# Fitting a minibinder to a response regulator domain

An exposed hydrophobic patch ringed by charges poses an awkward chemical problem. A binder has to cover the greasy side chains without cutting their polar neighbours off from water or other partners. The target here, a response regulatory domain-containing protein from Acidobacteriota, presented such a site to a 63-residue minibinder. None of these binders was made or tested, so all structures and binding effects are predictions.

Target sequence: MPHREDATPRIFAFVDDLFFAAKIQETARKLNVKVEFCKAEKDLLDHMKQNGEEKPSLIIFDMNNANAKPLTLIPKLKTKLKKGTSIIGFLSHVQGDLKQKAHEVGCDMVLPRSAFSQNLPQLLRRHGAPEETAG

Starting binder: SAAETRRKEKEFVDLFLAKPKDYFNGSPEEFAILFRILLAYYPGDEARARRMLRRMKRLAANA

Computed backbone of the complex, before any changes:
Amino acid sequence: MPHREDATPRIFAFVDDLFFAAKIQETARKLNVKVEFCKAEKDLLDHMKQNGEEKPSLIIFDMNNANAKPLTLIPKLKTKLKKGTSIIGFLSHVQGDLKQKAHEVGCDMVLPRSAFSQNLPQLLRRHGAPEETAG
Amino acid sequence: SAAETRRKEKEFVDLFLAKPKDYFNGSPEEFAILFRILLAYYPGDEARARRMLRRMKRLAANA
């Protein structure tokens, strides 16, 4: 089923933790939603250039993914993408200082890992398809 | 690289054993994901991967 190669991804993930990357991939597969994984900003920007100007609907950060430098990258992306893209971060429930910093740099939502897991199907459904039909 | 991948698998196993509820709530999907990671962590030793899976399941249920 070549849907990943044929469709523009609307959801991007800066996640390198083996468990959560696999969880995102499996949930996306079951829901027939395309998620593109990125290691760095360049991966996201290259995709956007290949698709002209289409902004992502959702960007997911593991706030503990040091290689992605989320506290630096998130405010840069908020400036570049503005209101058109939701940025969601997840972290351990004991990381209160990091949670505060994630909100300060512009995360629209910051979730403990358990809450992220619980909300993941809803997040992928909401952002994986256009919500254009109003009536 | 293979060395970096094995290091990440060891780190995940160690973190899970320290805080199982931070990762695992016991759904069938999560069970399958965990097993795939353990098979990679113990290459060629499915019996050991299954023993570790049972241990991790028990720890998550009791935490």
């Amino acid at each position: 089923m070549p849907h990943r190669e044929d469709a523009t991804p609307r959801i991007f993930a800066f996640v390198d933790d083996l468990f959560f990357a696999a969880k995102i991939q499996e949930t996306a597969r079951k829901l027939n939603v395309k998620v593109e994984f990125c290691k760095a900003e360049k991966d996201l920007l290259d995709h956007m250039k290949q698709n002209g100007e289409e902004k992502p609907s959702l960007i997911i950060f593991d706030m503990n993914n040091a290689n992605a430098k989320p506290l630096t990258l998130i405010p840069k992306l908020k400036t570049k993408l503005k209101k058109g893209t939701s940025i969601i971060g997840f972290l351990s429930h004991v990381q209160g200082d990091l949670k505060q910093k994630a909100h300060e740099v512009g995360c629209d939502m910051v979730l403990p890992r358990s809450a992220f897991s619980q909300n993941l199907p809803q997040l992928l459904r909401r952002h994986g398809a256009p919500e254009e039909t109003a009536g | 690289s293979a060395a970096e991948t094995r290091r990440k698998e060891k780190e995940f196993v160690d973190l899970f054993l320290a805080k199982p509820k931070d990762y695992f709530n016991g759904s069938p999907e999560e069970f399958a994901i965990l097993f795939r990671i353990l098979l990679a962590y113990y290459p060629g030793d499915e019996a050991r991967a299954r023993r570790m899976l049972r241990r991790m399941k028990r720890l998550a249920a009791n935490a």

At the start, binder Glu9, Phe12, Tyr23, Ile33 and Ile37 covered a patch formed by target Leu18, Phe19, Phe20 and Ala22. Around it, binder Asp22, Glu29 and Glu30 paired with target Arg113, Lys30 and Lys23, respectively. Each mutant was built on the best binder so far, the incumbent, and ranked against it.

## I37Y

Following I37Y, the target was predicted to be bound worse than by the incumbent. Binder Ile37 had rested against target Leu18 and Phe19, and the mutant could not be placed reliably. The larger ring may not have fitted there. Isoleucine stayed.

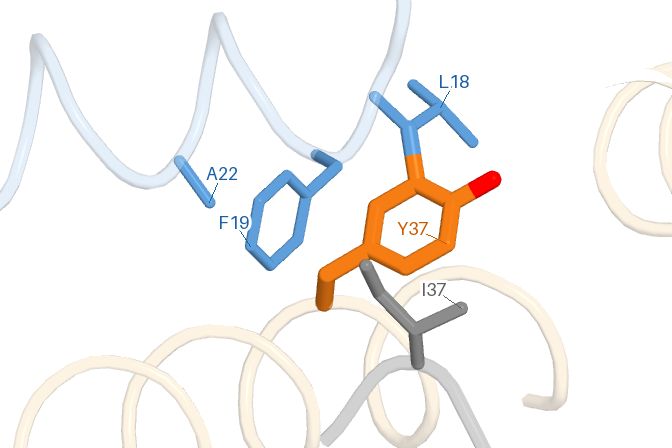
I37Y beside target Leu18, Phe19 and Ala22, with the old side chain gray, the new one orange and target residues blue. In every panel, a dashed line is a polar contact in that particular model; the text goes by what most predictions agree on, which may be fewer bonds.

## K8Q

In the K8Q mutant, the binder's modelled hold was about unchanged. Binder Lys8 had grazed target Asp16 and Leu18, whereas glutamine settled against Leu18. Elsewhere, a salt bridge to target Arg113 and a hydrogen bond to target Thr27 disappeared, perhaps offsetting the packing. Lysine was retained.

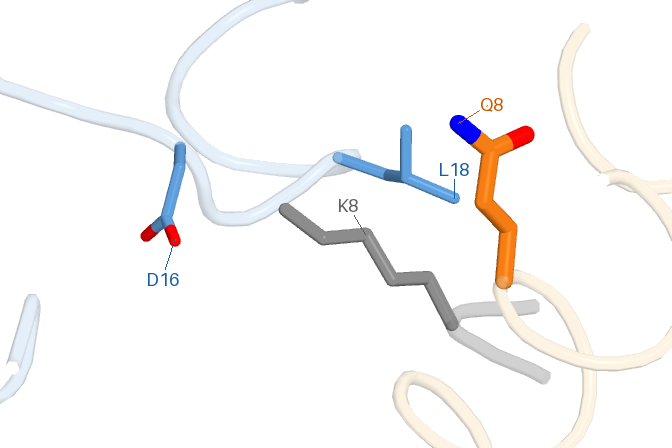
K8Q with target Asp16 and Leu18.

## N25I and E30D

Per the model, N25I with E30D greatly boosted affinity. Binder Asn25 had lacked a steady partner, but isoleucine reached from the loop onto target Phe19. Binder Asp30 kept the Phe19 contact and the salt bridge to target Lys23, though it no longer packed against that lysine. Covering more of the aromatic ring plausibly helped, but neither mutation was tried alone. Both entered the incumbent.

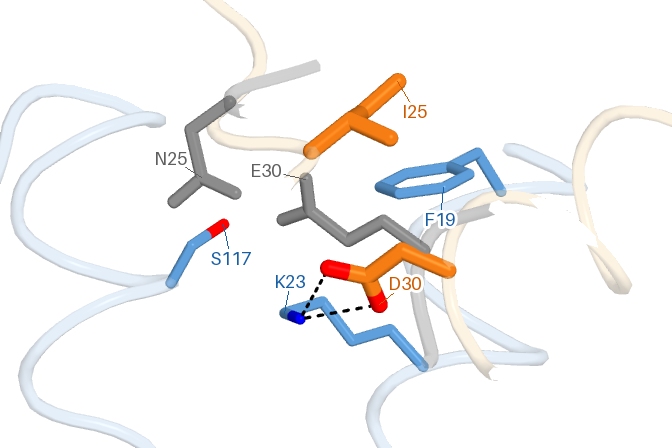
N25I and E30D with target Phe19, Lys23 and Ser117.

## E29D

For the E29D mutant, the computed interface bound about as well as before. The shorter acid preserved the salt bridge to target Lys30 but sat near the like charge of target Glu26, while binder Phe24 gained contact with target Ser114. These effects may have been small or cancelled out. Glutamate remained.

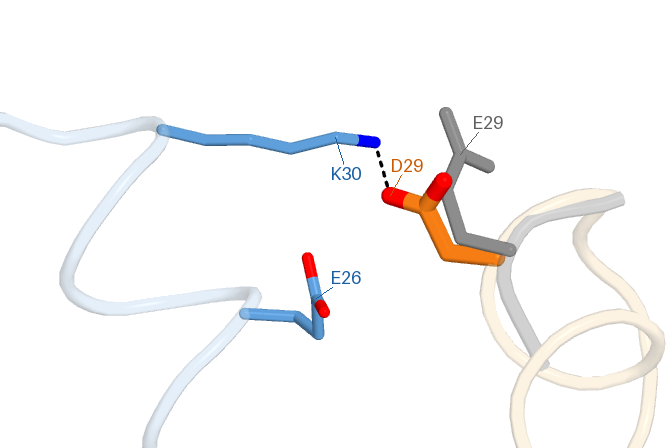
E29D with target Glu26 and Lys30.

## D30R and I37T

With D30R and I37T, the target was expected to be bound worse. Arginine still touched target Phe19 but could not pair with the positive Lys23 nearby. Threonine lay against target Ala22 instead of Leu18 and Phe19, and the binder sat differently. Either the charge reversal or the reduced hydrophobic cover could have been responsible, and both mutations were dropped.

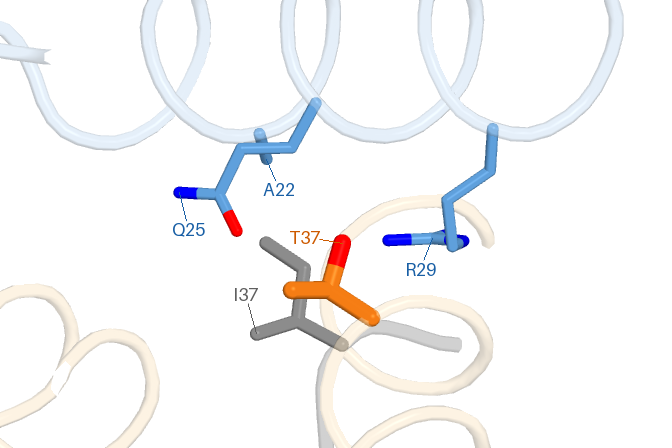
I37T with target Ala22, Gln25 and Arg29, the old binder laid onto the new pose.

## K8Y and I37D

In the mutant carrying K8Y and I37D, the predicted hold was far weaker. In the incumbent, binder Lys8 leaned on target Asp16 and Leu18, and binder Ile37 on target Leu18 and Phe19. No dependable arrangement emerged for the mutant, which was discarded. Burying a carboxylate against that patch would probably be costly, although the tyrosine may also have hurt.

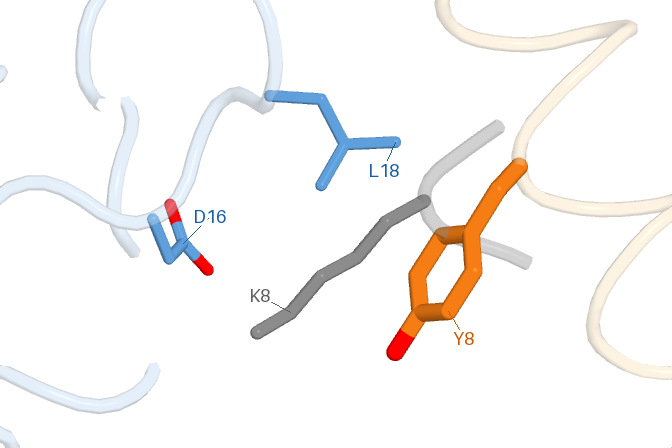
K8Y with target Asp16 and Leu18, the mutant laid onto the earlier pose.

## K8R and I37K

According to the model, K8R with I37K sharply lowered affinity. Again the binder's placement was uncertain, leaving no new contacts to interpret, and the incumbent stood. The arginine's share was unknown, but every replacement of binder Ile37 had added polarity, suggesting that target Leu18 and Phe19 preferred a nonpolar neighbour there.

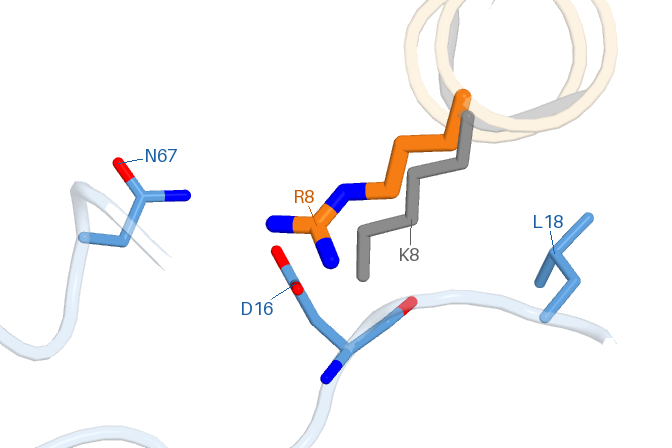
K8R with target Asp16, Leu18 and Asn67, the mutant laid onto the earlier pose.

## E4Q and D22N

For E4Q with D22N, the modelled interface bound much as before. Binder position 4 had no lasting target contact either way. Binder Asn22 gave up the salt bridge to target Arg113 and hydrogen bonds to target His93 and Ser114, but kept one to target Ser92 and made a backbone hydrogen bond with Arg113. A neutral polar group apparently sufficed. Neither mutation was kept.

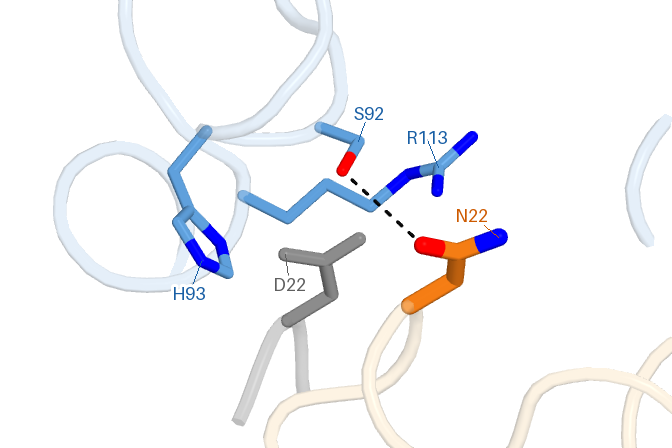
D22N with target Ser92, His93 and Arg113.

## F12Y

Following F12Y, predicted binding was far worse. Binder Phe12 had packed against target Phe19, and tyrosine touched target Asp17 and Leu18 as well, while binder Lys8 slipped off Leu18. The wider contact did not explain the loss, though the hydroxyl may have been buried without a hydrogen-bond partner. Phenylalanine stayed.

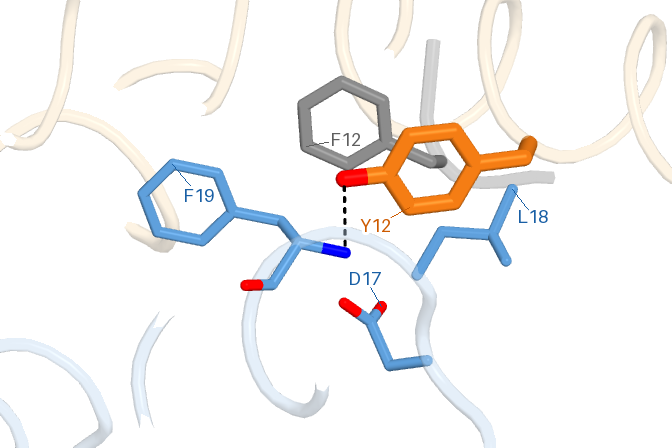
F12Y with target Asp17, Leu18 and Phe19.

## L34V

In the L34V mutant, the binder's computed hold was stronger. Binder Leu34 had made no consistent contact, yet the smaller valine met target Phe19, presumably tightening the hydrophobic enclosure around it. Binder Phe24 also reached target Ser114, but that had happened in earlier mutants without benefit. L34V was carried forward.

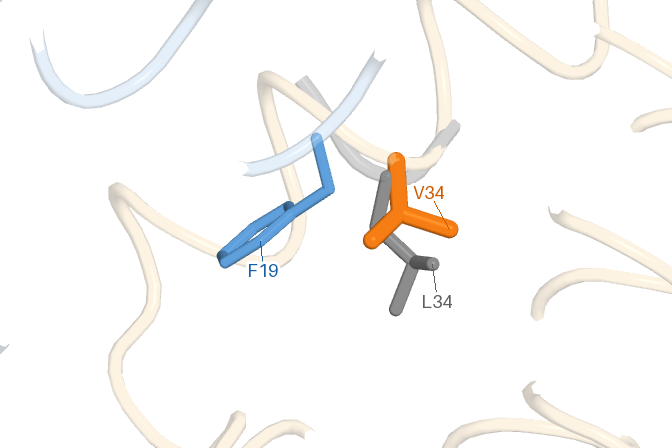
L34V with target Phe19.

## K19E

Per the model, K19E left affinity about the same. Binder Lys19 had only brushed target Val94, and glutamate did the same with His93 and Val94. Binder Asp22 gained a hydrogen bond to the His93 backbone, while binder Tyr23 lost packing against target Asp17. Charge seemed to matter little at this edge, and lysine remained.

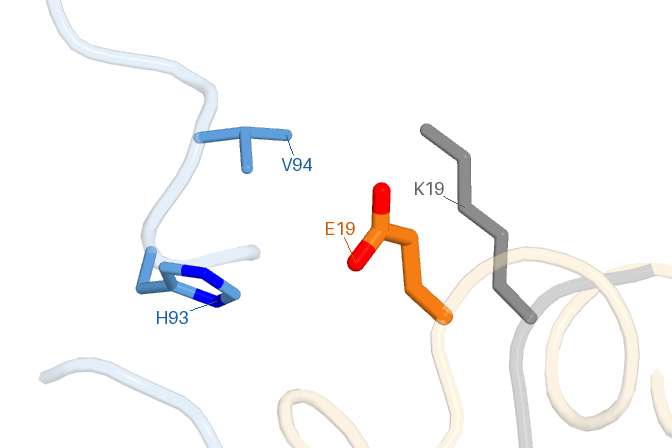
K19E with target His93 and Val94.

## R6A and A61R

For R6A with A61R, the interface was predicted to bind about equally well. These positions, in the binder's first and third helices, had no steady contact with the target before or after, which probably explained the indifference. Neither mutation was adopted.

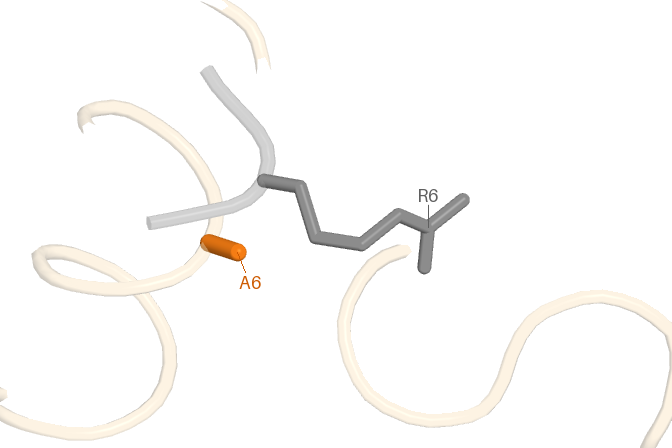
R6A, with no target residue close enough to draw.

## Y23H

After Y23H, the target was expected to be bound far worse. Binder Tyr23 had hydrogen-bonded to target Asp17 and packed against Asp17, Phe19 and Phe20, whereas histidine merely skimmed target Ser114. Binder Phe24 moved onto the two target phenylalanines and Arg113, evidently without compensating, and binder Lys8 lost a salt bridge to target Asp16. Tyrosine, seemingly suited to both the rings and the acid, stayed.

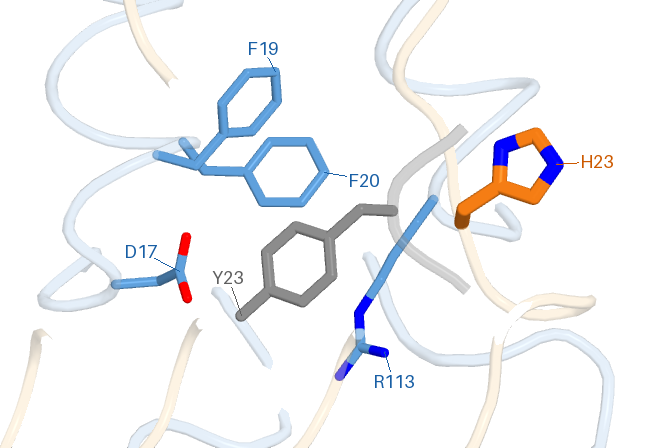
Y23H with target Asp17, Phe19, Phe20 and Arg113.

## E9A and E11R

In the mutant combining E9A and E11R, the modelled hold was stronger. In the binder's first helix, Ala9 retained little of the glutamate's contact with target Leu18. Binder Arg11, replacing an unengaged acid, formed a salt bridge with target Asp16 as binder Lys8 lost its own, and hydrogen-bonded to the backbone of target Asn64. Removing two acids near an acidic loop may also have helped. The effects could not be separated, and both mutations were kept.

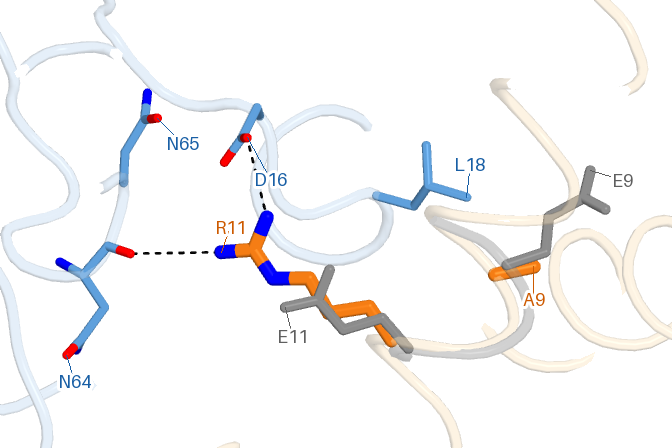
E9A and E11R with target Asp16, Leu18, Asn64 and Asn65.

## D22E

By the model's estimate, D22E hardly altered affinity. The longer acid kept the links to target Ser92 and Arg113, adding a hydrogen bond to target His93 and packing against Arg113. Its greater flexibility may have offset those gains. Aspartate remained.

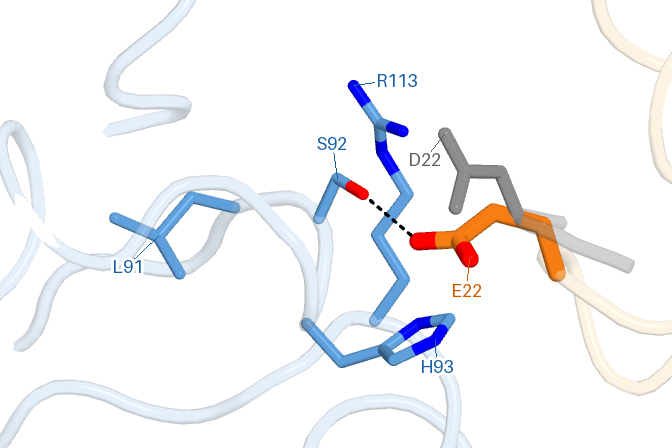
D22E with target Leu91, Ser92, His93 and Arg113.

## K8V and I33L

For K8V with I33L, the computed interface bound far worse. Valine still touched target Leu18, and leucine kept isoleucine's contacts with target Phe19, Ala22 and Lys23 while adding Glu26. The binder's loop lost packing against target Ser92 and Gln118, but the contacts did not readily explain so large a drop. The pair was rejected.

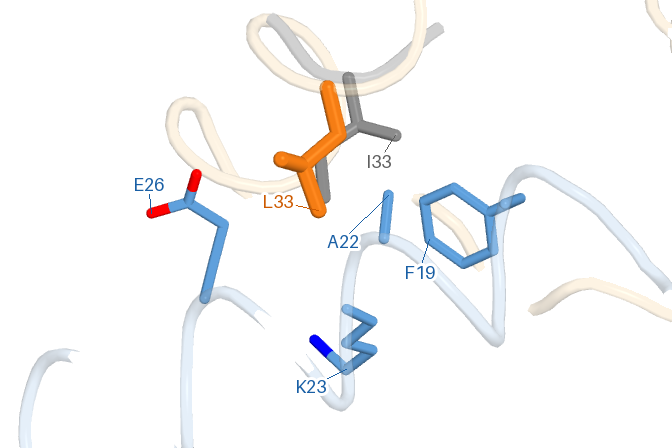
I33L with target Phe19, Ala22, Lys23 and Glu26.

## F24G

Following F24G, the target was predicted to be bound better. Binder Phe24 had rested on target Ser114 and Gln118, while glycine scarcely reached Ser114. However, binder Lys19, Asp22 and Tyr23 gained packing against target Val94, His93 and Arg113, respectively. Losing the bulky ring perhaps let the loop settle closer. F24G was kept.

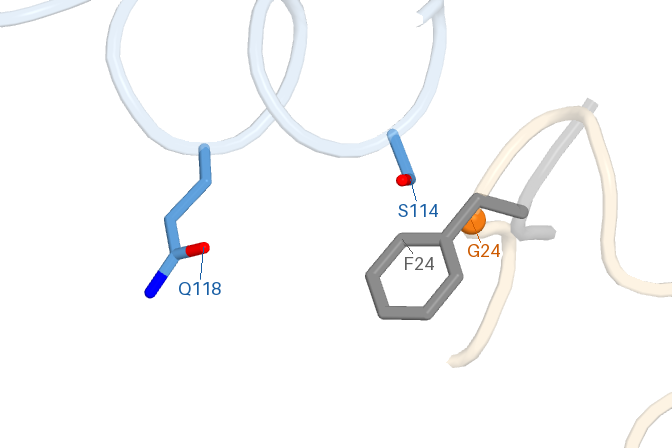
F24G with target Ser114 and Gln118.

## E9A, E11R, F24G, N25I, E30D and L34V together

The best design carried these six mutations. It had a confidently modelled interface and was predicted to bind far better than the start.

Final binder: SAAETRRKAKRFVDLFLAKPKDYGIGSPEDFAIVFRILLAYYPGDEARARRMLRRMKRLAANA

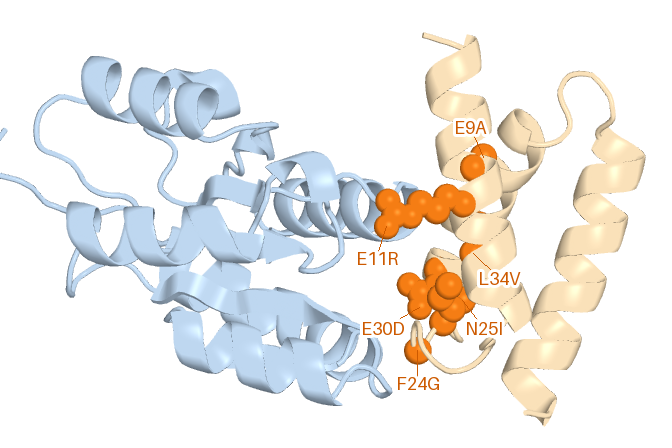
The final complex, with the target pale blue, the binder pale orange and side chains that differ from the start as orange spheres.

The predictions favored a hydrophobic enclosure around target Phe19, built from binder Phe12, Ile25, Ile33, Val34 and Ile37. Binder Tyr23 completed it, supplying both a ring and a hydrogen bond to target Asp17, with a small residue preferred beside it at position 24.

At the rim, they favored complementary polar groups: binder Asp30 against target Lys23, binder Arg11 (introduced with Ala9) near target Asp16 and Asn64, and an acid or amide at binder position 22 facing target Ser92 and Arg113. Binder Arg36 also paired with target Glu26, though it was never varied.

The predictions argued against polar or charged residues at binder position 37, tyrosine at 12 and histidine at 23. Arginine at 30 and the K8V and I33L combination also looked worth avoiding, although that evidence came only from double mutants.